# Designing a nanobody against a HigA family antidote protein

The target is a bacterial HigA family addiction module antidote protein.

Target sequence: MARTPIHPGEILADELEETGLSAKKLADMIDVPPNRLYQIIAGKRSMTADTALRLGQYFGMAADFWMNLQTAYELDLARQQNGKAIQRIPKRSETAEPRPAA

Starting nanobody, numbered sequentially rather than by an antibody scheme: EVQLVESGGGLVQPGGSLRLSCAASGFDIEYSYLSWVRQAPGKGLEWIGRITPLGTTKYNPSLESLVTISRDNSKNTLYLQMNSLRAEDTATYYCARLRRLSRAENRLDADYWGQGTTVTVSS

All structures and outcomes here are a model's predictions, plausible but unconfirmed by measurement.

## Trial 1: Y31F/L54Y

Problem: Binder Y31 in CDR1 lies against target F65 and L69 and hydrogen-bonds to N68. Binder L54 in CDR2 nestles among target E15, F59, M61, F65 and W66. What does Y31F/L54Y do?

Solution: It scores far below the starting design, which remains the incumbent. No reliable pose emerges, so crowding at 54 and the missing hydroxyl at 31 are only possible causes.

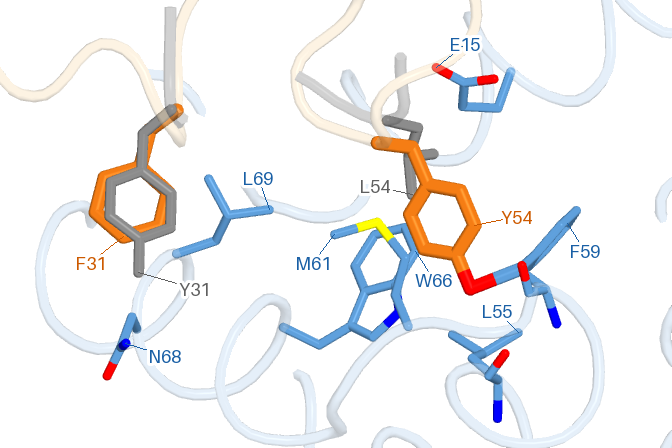
L54Y and Y31F, with old side chains gray, new ones orange and target residues, including F59, W66 and N68, blue. Each close-up shows one of several predicted models, with close polar atoms joined by dashes; only those that persist from model to model count as bonds in the text.

## Trial 2: E30I/Y33R/P53W/L54M

Problem: Binder E30 touches target F65, Y33 meets target I11 and D14, P53 covers target I11 and F65, and L54 occupies the hydrophobic pocket. How does E30I/Y33R/P53W/L54M fare?

Solution: It scores about level with the incumbent and is dropped. W53 and M54 preserve the old contacts, I30 finds no steady partner, and R33 only grazes target D14. Gains and losses elsewhere may cancel.

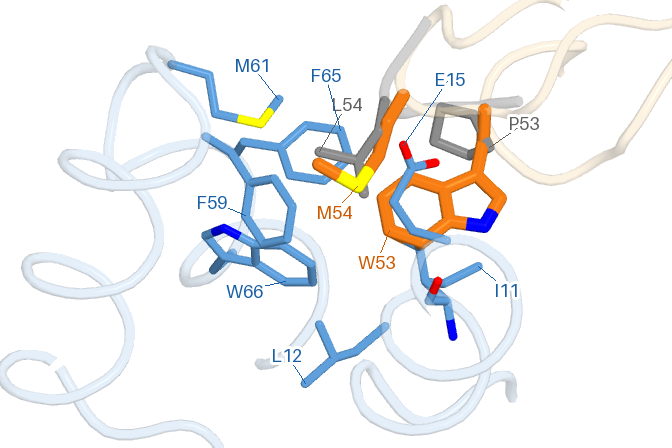
L54M and P53W beside target I11, F59, F65 and W66.

## Trial 3: Y31T/Y33N

Problem: Binder Y31 and Y33 hydrogen-bond to target N68 and D14 respectively, and both cover hydrophobic surface. What follows from Y31T/Y33N?

Solution: The two designs score about alike, and the incumbent stays. In a shifted pose, T31 touches target L69 and N33 bonds to target D14. The reduced packing does not explain the tie.

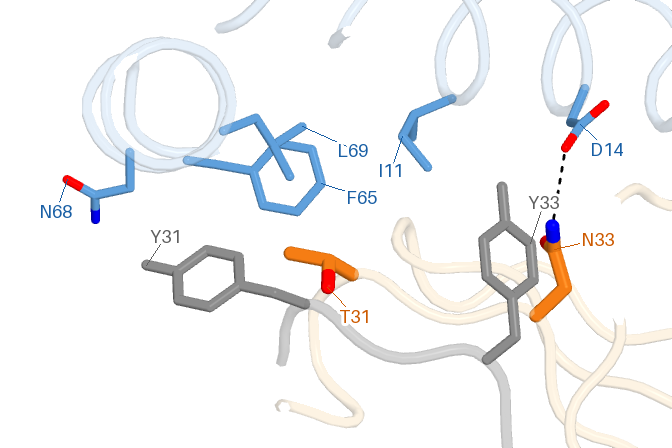
Y31T and Y33N with target D14, N68 and L69.

## Trial 4: E30I/R99S

Problem: Binder E30 rests on target F65, while R99 in CDR3 has no steady partner. Where does E30I/R99S land?

Solution: Scoring far above the incumbent, it takes over. The pose shifts, I30 meets target M61 and F65, and S99 brushes target R3 and I6. Binder R100 gains a backbone hydrogen bond with target I6 and a salt bridge to D76. Isoleucine probably suits the nonpolar patch, and serine may let CDR3 settle, but neither replacement is tested alone.

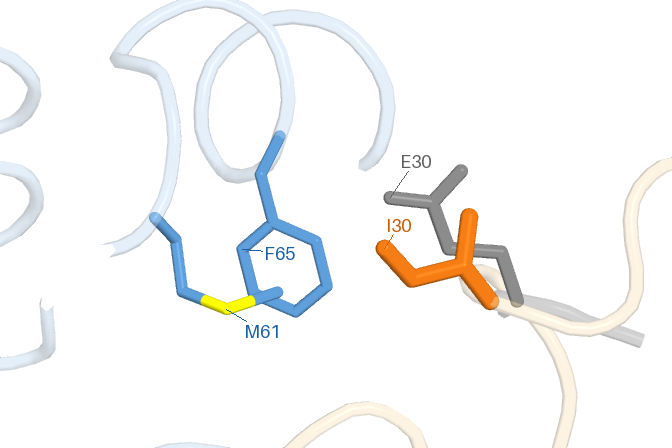
E30I beside target M61 and F65.

## Trial 5: L54V/T56V

Problem: Binder L54 reaches target E15, F59, F65 and W66, while T56 hydrogen-bonds to target E15 and touches E18. What comes of L54V/T56V?

Solution: The pair scores far below the incumbent, with no dependable pose. Valine may be too short for the pocket at 54, and it lacks the bonding hydroxyl at 56.

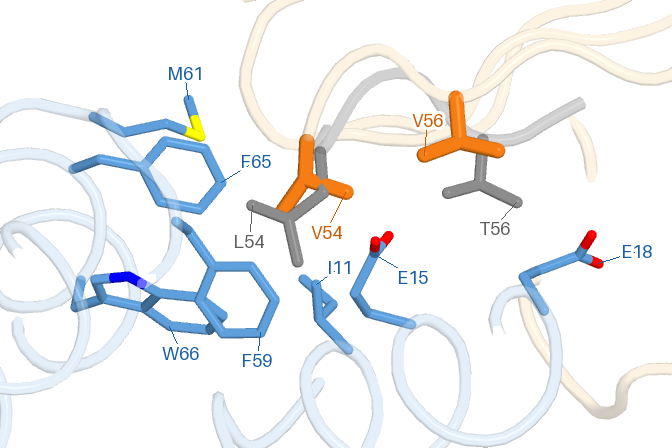
L54V and T56V near target E15, E18, F59 and W66.

## Trial 6: P53L/S102R

Problem: Binder P53 sits on target I11 and F65, and S102 hydrogen-bonds to target E10 and the T4 backbone. How does P53L/S102R compare?

Solution: It scores above the incumbent and is carried forward. L53 keeps both partners, and R102 lies against target E10. Binder R100 trades its salt bridge with target D76 for one with E10 and bonds to the T4 backbone. A larger hydrophobic residue and added positive charge near an acidic helix could both help.

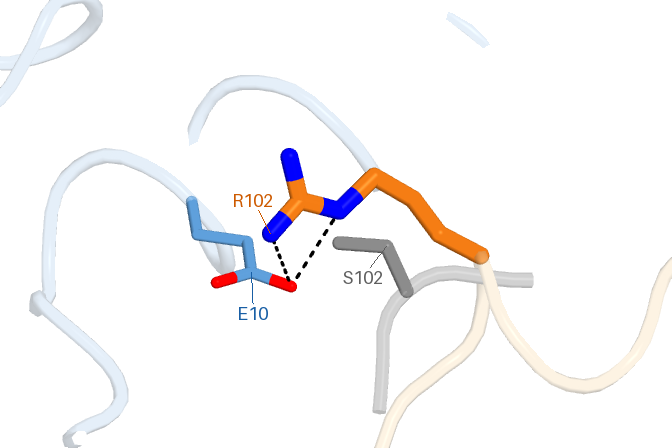
S102R at target E10, with the old binder overlaid on the new pose.

## Trial 7: L53Y/K58N/R103Y/R107G

Problem: Binder L53 contacts target I11 and F65, K58 grazes target E18, and binder R103 and R107 lack steady partners. What does L53Y/K58N/R103Y/R107G bring?

Solution: This variant scores above the incumbent and succeeds it. Y53 adds target L69 to its contacts, N58 hydrogen-bonds to target E18, Y103 brushes target T4, and G107 stays unengaged. The wider packing and new bond are plausible causes, though the four replacements cannot be separated.

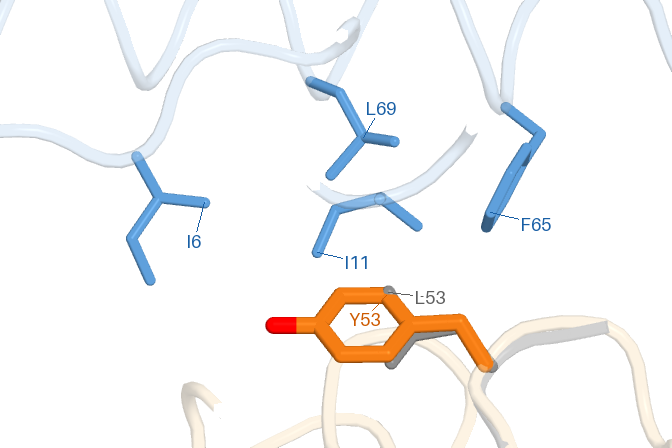
L53Y among target I6, I11, F65 and L69.

## Trial 8: I30E/Y53P/R102S/Y103R

Problem: Binder I30 and Y53 share target F65, R102 forms a salt bridge with target E10, and Y103 skims target T4. What happens when I30E/Y53P/R102S/Y103R restores their starting identities?

Solution: The result scores far below the incumbent. The pose moves, E30 hardly reaches target F65, P53 keeps only target I11, and S102 disengages. New salt bridges from R103 to target D14 and E18 apparently cannot compensate.

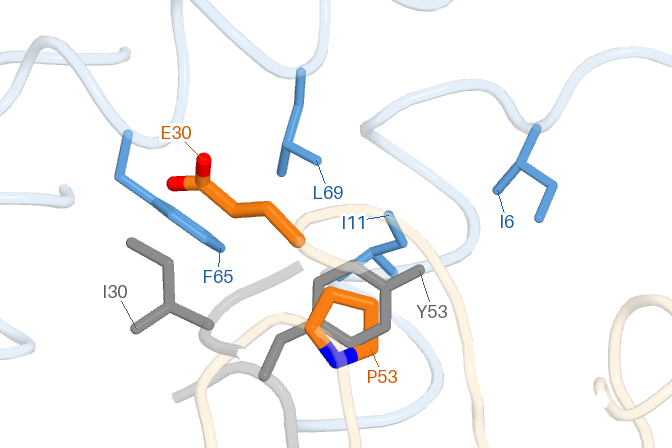
Y53P and I30E with target I11, F65 and L69.

## Trial 9: Y53P/R102S

Problem: Binder Y53 spans target I11, F65 and L69, and R102 pairs with target E10. What about Y53P/R102S alone?

Solution: It also scores far below the incumbent. P53 misses target L69, S102 has no steady contact, and binder R100 loses its bonds to the target backbone. These two reversions suffice for a large drop, perhaps partly by unsettling their neighbours.

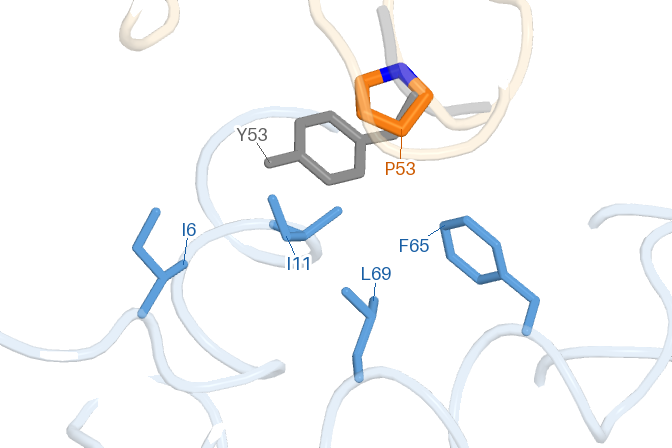
Y53P beside target I11, F65 and L69.

## Trial 10: Y31F/T52I/Y53R/L101D

Problem: Binder Y31 bonds to target N68, T52 bonds to target E15, Y53 covers the hydrophobic patch, and L101 leans on target D14. How does Y31F/T52I/Y53R/L101D score?

Solution: Far below the incumbent, and the binder cannot be placed with confidence. Possible causes include two lost hydroxyls, a charge on nonpolar surface, and an aspartate facing target D14.

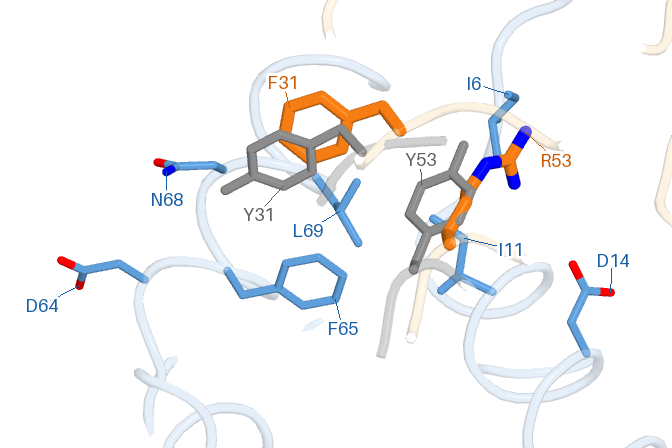
Y53R and Y31F near target I11, F65, N68 and L69.

## Trial 11: Y31Q/Y33S/R50K/S99T

Problem: Binder Y31 and Y33 bond to target N68 and D14, R50 forms a salt bridge with target E18, and S99 skims target I6 and I11. What results from Y31Q/Y33S/R50K/S99T?

Solution: The design scores far below the incumbent and has no trustworthy pose. Losing two rings while altering a salt bridge may be too much, but no contacts are available to confirm this.

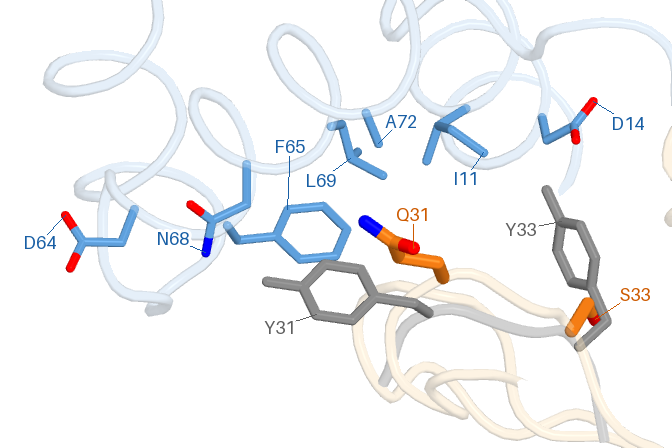
Y31Q and Y33S with target I11, D14, F65 and N68.

## Trial 12: Y33N/S99Y

Problem: Binder Y33 engages target I11 and D14, while S99 lightly touches target I6 and I11. Does Y33N/S99Y change the standing?

Solution: Yes, it scores far below the incumbent. N33 loses steady contact, and Y99 lies against target R3. Since Y33N is tolerated in trial 3, bulk at 99 is the likelier cause, although that trial has a different background.

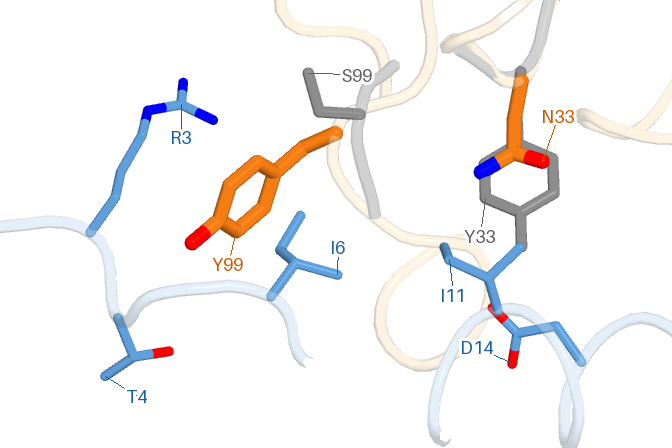
S99Y and Y33N beside target R3, I6, I11 and D14.

## Trial 13: Y31I/L54M/R102K/Y103S

Problem: Binder Y31 contacts target F65, N68 and L69, L54 fills the pocket, R102 pairs with target E10, and Y103 grazes target T4. Where does Y31I/L54M/R102K/Y103S stand?

Solution: It scores far below the incumbent. M54 retains the pocket contacts, but I31 only brushes target L69, K102 only brushes target D14, and S103 has no steady partner. The losses at 31 and 102 probably matter most. Despite its charge, lysine does not reproduce arginine's salt bridge here.

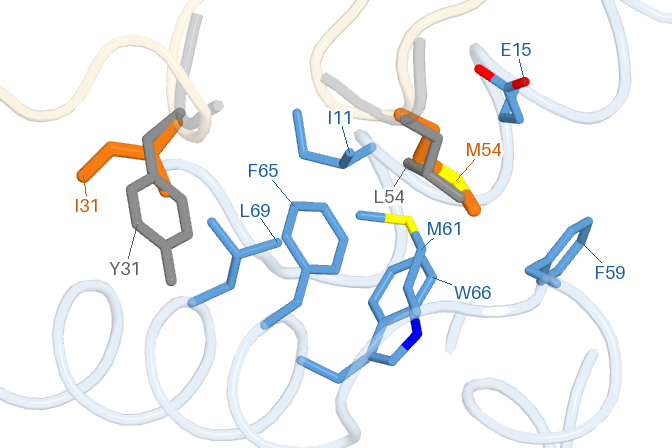
L54M and Y31I among target F59, F65, W66 and L69.

## Trial 14: Y33F/S99G/R100Q/R102K

Problem: Binder R100 hydrogen-bonds to target T4 and P5 and, like binder R102, pairs with target E10. Y33 bonds to target D14, and S99 skims target I6. What does Y33F/S99G/R100Q/R102K yield?

Solution: The variant scores far below the incumbent, without a convincing pose. Removing both arginines may unmoor CDR3, and glycine could loosen it further.

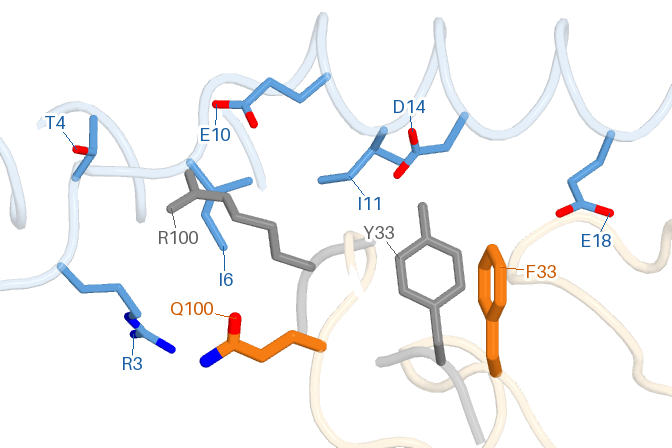
R100Q and Y33F near target T4, I6, E10 and D14.

## Trial 15: Y53P/S99L/R100G/R102S

Problem: Binder Y53 covers target I11, F65 and L69, while binder S99, R100 and R102 face the target between T4 and I11. How does Y53P/S99L/R100G/R102S perform?

Solution: It scores far below the incumbent. In a displaced pose, P53 misses target L69, L99 meets target M1, G100 grazes target I6, and S102 disengages. The lost salt bridges probably hurt, as may binder R97 approaching the like-charged target R3.

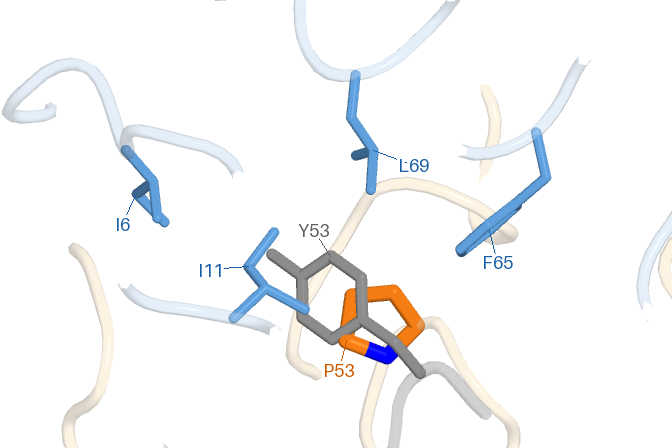
Y53P with target I6, I11, F65 and L69.

## Trial 16: Y33G/L101P

Problem: Binder Y33 and L101 both rest on target D14, and Y33 also covers target I11. What is the effect of Y33G/L101P?

Solution: It scores roughly even with the incumbent, which is retained. G33 loses contact, but P101 settles against target I6, E10 and I11, and binder R50 gains a salt bridge to target D14. These gains may offset the missing tyrosine.

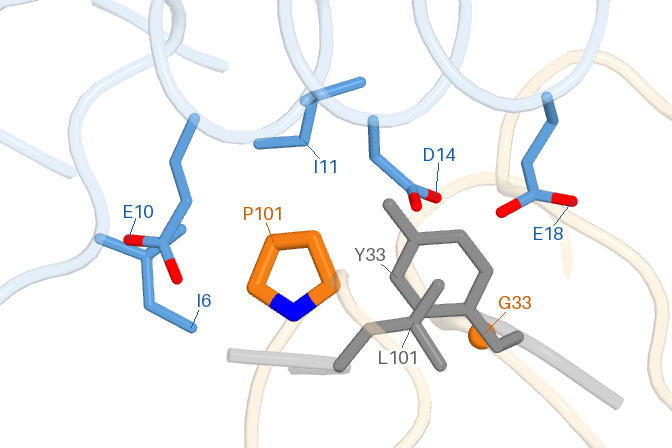
L101P and Y33G beside target I6, E10, I11 and D14.

## Trial 17: R100G/R102S

Problem: Binder R100 and R102 both form salt bridges with target E10, and R100 also holds the target backbone at T4 and P5. What follows from R100G/R102S?

Solution: The pair scores far below the incumbent. G100 merely skims target R3, and S102 target D14. With nothing else replaced, the arginines appear important together, though their shares are unknown.

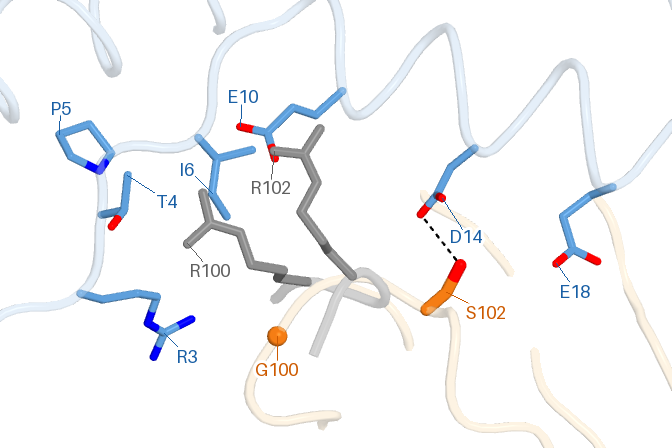
R100G and R102S with target R3, T4, P5, E10 and D14.

## Trial 18: N58D/R100Y

Problem: Binder N58 hydrogen-bonds to target E18, and R100 engages target T4, P5, I6 and E10. How does N58D/R100Y compare?

Solution: It scores far below the incumbent. D58 puts a negative charge beside target E18, and Y100 scarcely reaches target E10. Repulsion and the lost arginine contacts probably both contribute.

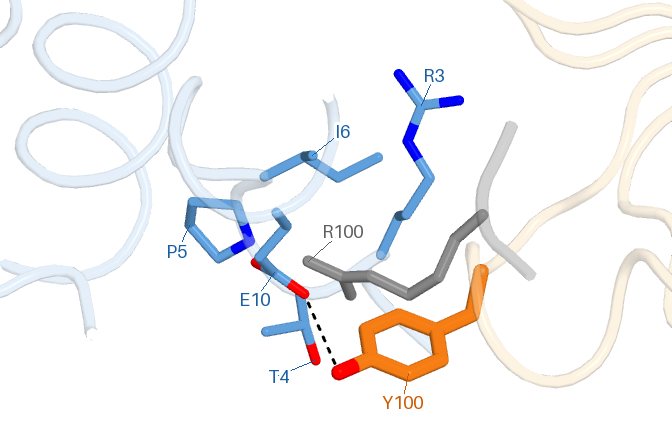
R100Y near target T4, P5, I6 and E10.

## Trial 19: T52D/R102S

Problem: Binder T52 bonds to target E15 and touches E18, while R102 pairs with target E10. What does T52D/R102S do?

Solution: This variant scores far below the incumbent, and its pose is uncertain. Aspartate may be repelled by the nearby target glutamates, while serine cannot form a salt bridge.

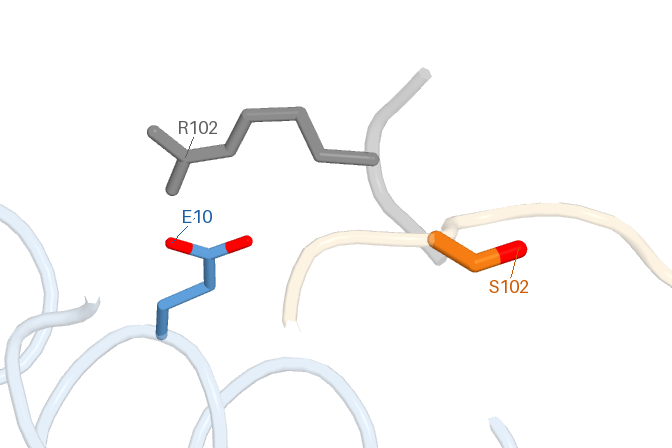
R102S at target E10, with the variant overlaid on the earlier design's pose.

## The resulting design

The best design comes from trial 7. It carries E30I/P53Y/K58N/R99S/S102R/R103Y/R107G, scores far above the start and has a confidently predicted interface.

Final sequence: EVQLVESGGGLVQPGGSLRLSCAASGFDIIYSYLSWVRQAPGKGLEWIGRITYLGTTNYNPSLESLVTISRDNSKNTLYLQMNSLRAEDTATYYCARLSRLRYAENGLDADYWGQGTTVTVSS

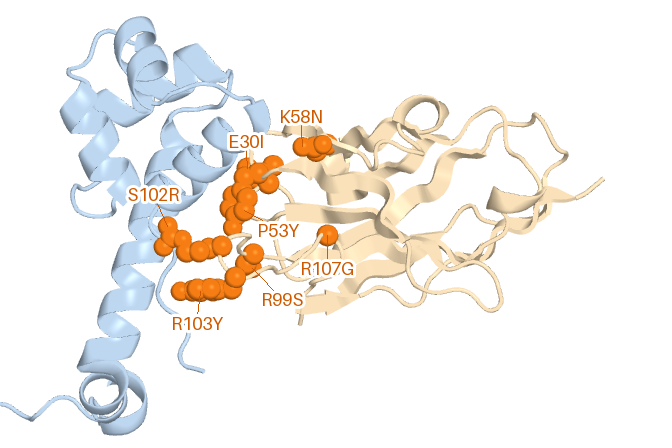
The final complex, with the target pale blue, the binder pale orange and side chains that differ from the start as orange spheres.

## What this target wants from a binder

The predictions favor hydrophobic cover around target F65: binder isoleucine at 30, tyrosines at 31 and 53, and leucine in the pocket at 54, where methionine makes the same contacts. Along the target's acidic helix, they favor neutral hydrogen-bond donors at binder 52, 56 and 58, facing target E15 and E18, and arginine at 50. In CDR3, they favor a small serine at 99 and arginines at 100 and 102, which share target E10 while R100 also holds the target's N-terminal backbone. Binder Y33 and L101 cover target D14 but seem replaceable when other contacts compensate.

The predictions disfavor acidic residues facing the target's carboxylates, loss of the arginines at 100 and 102, bulk at 99, and valine or tyrosine at 54. Because every trial combines replacements, each of these preferences remains an inference.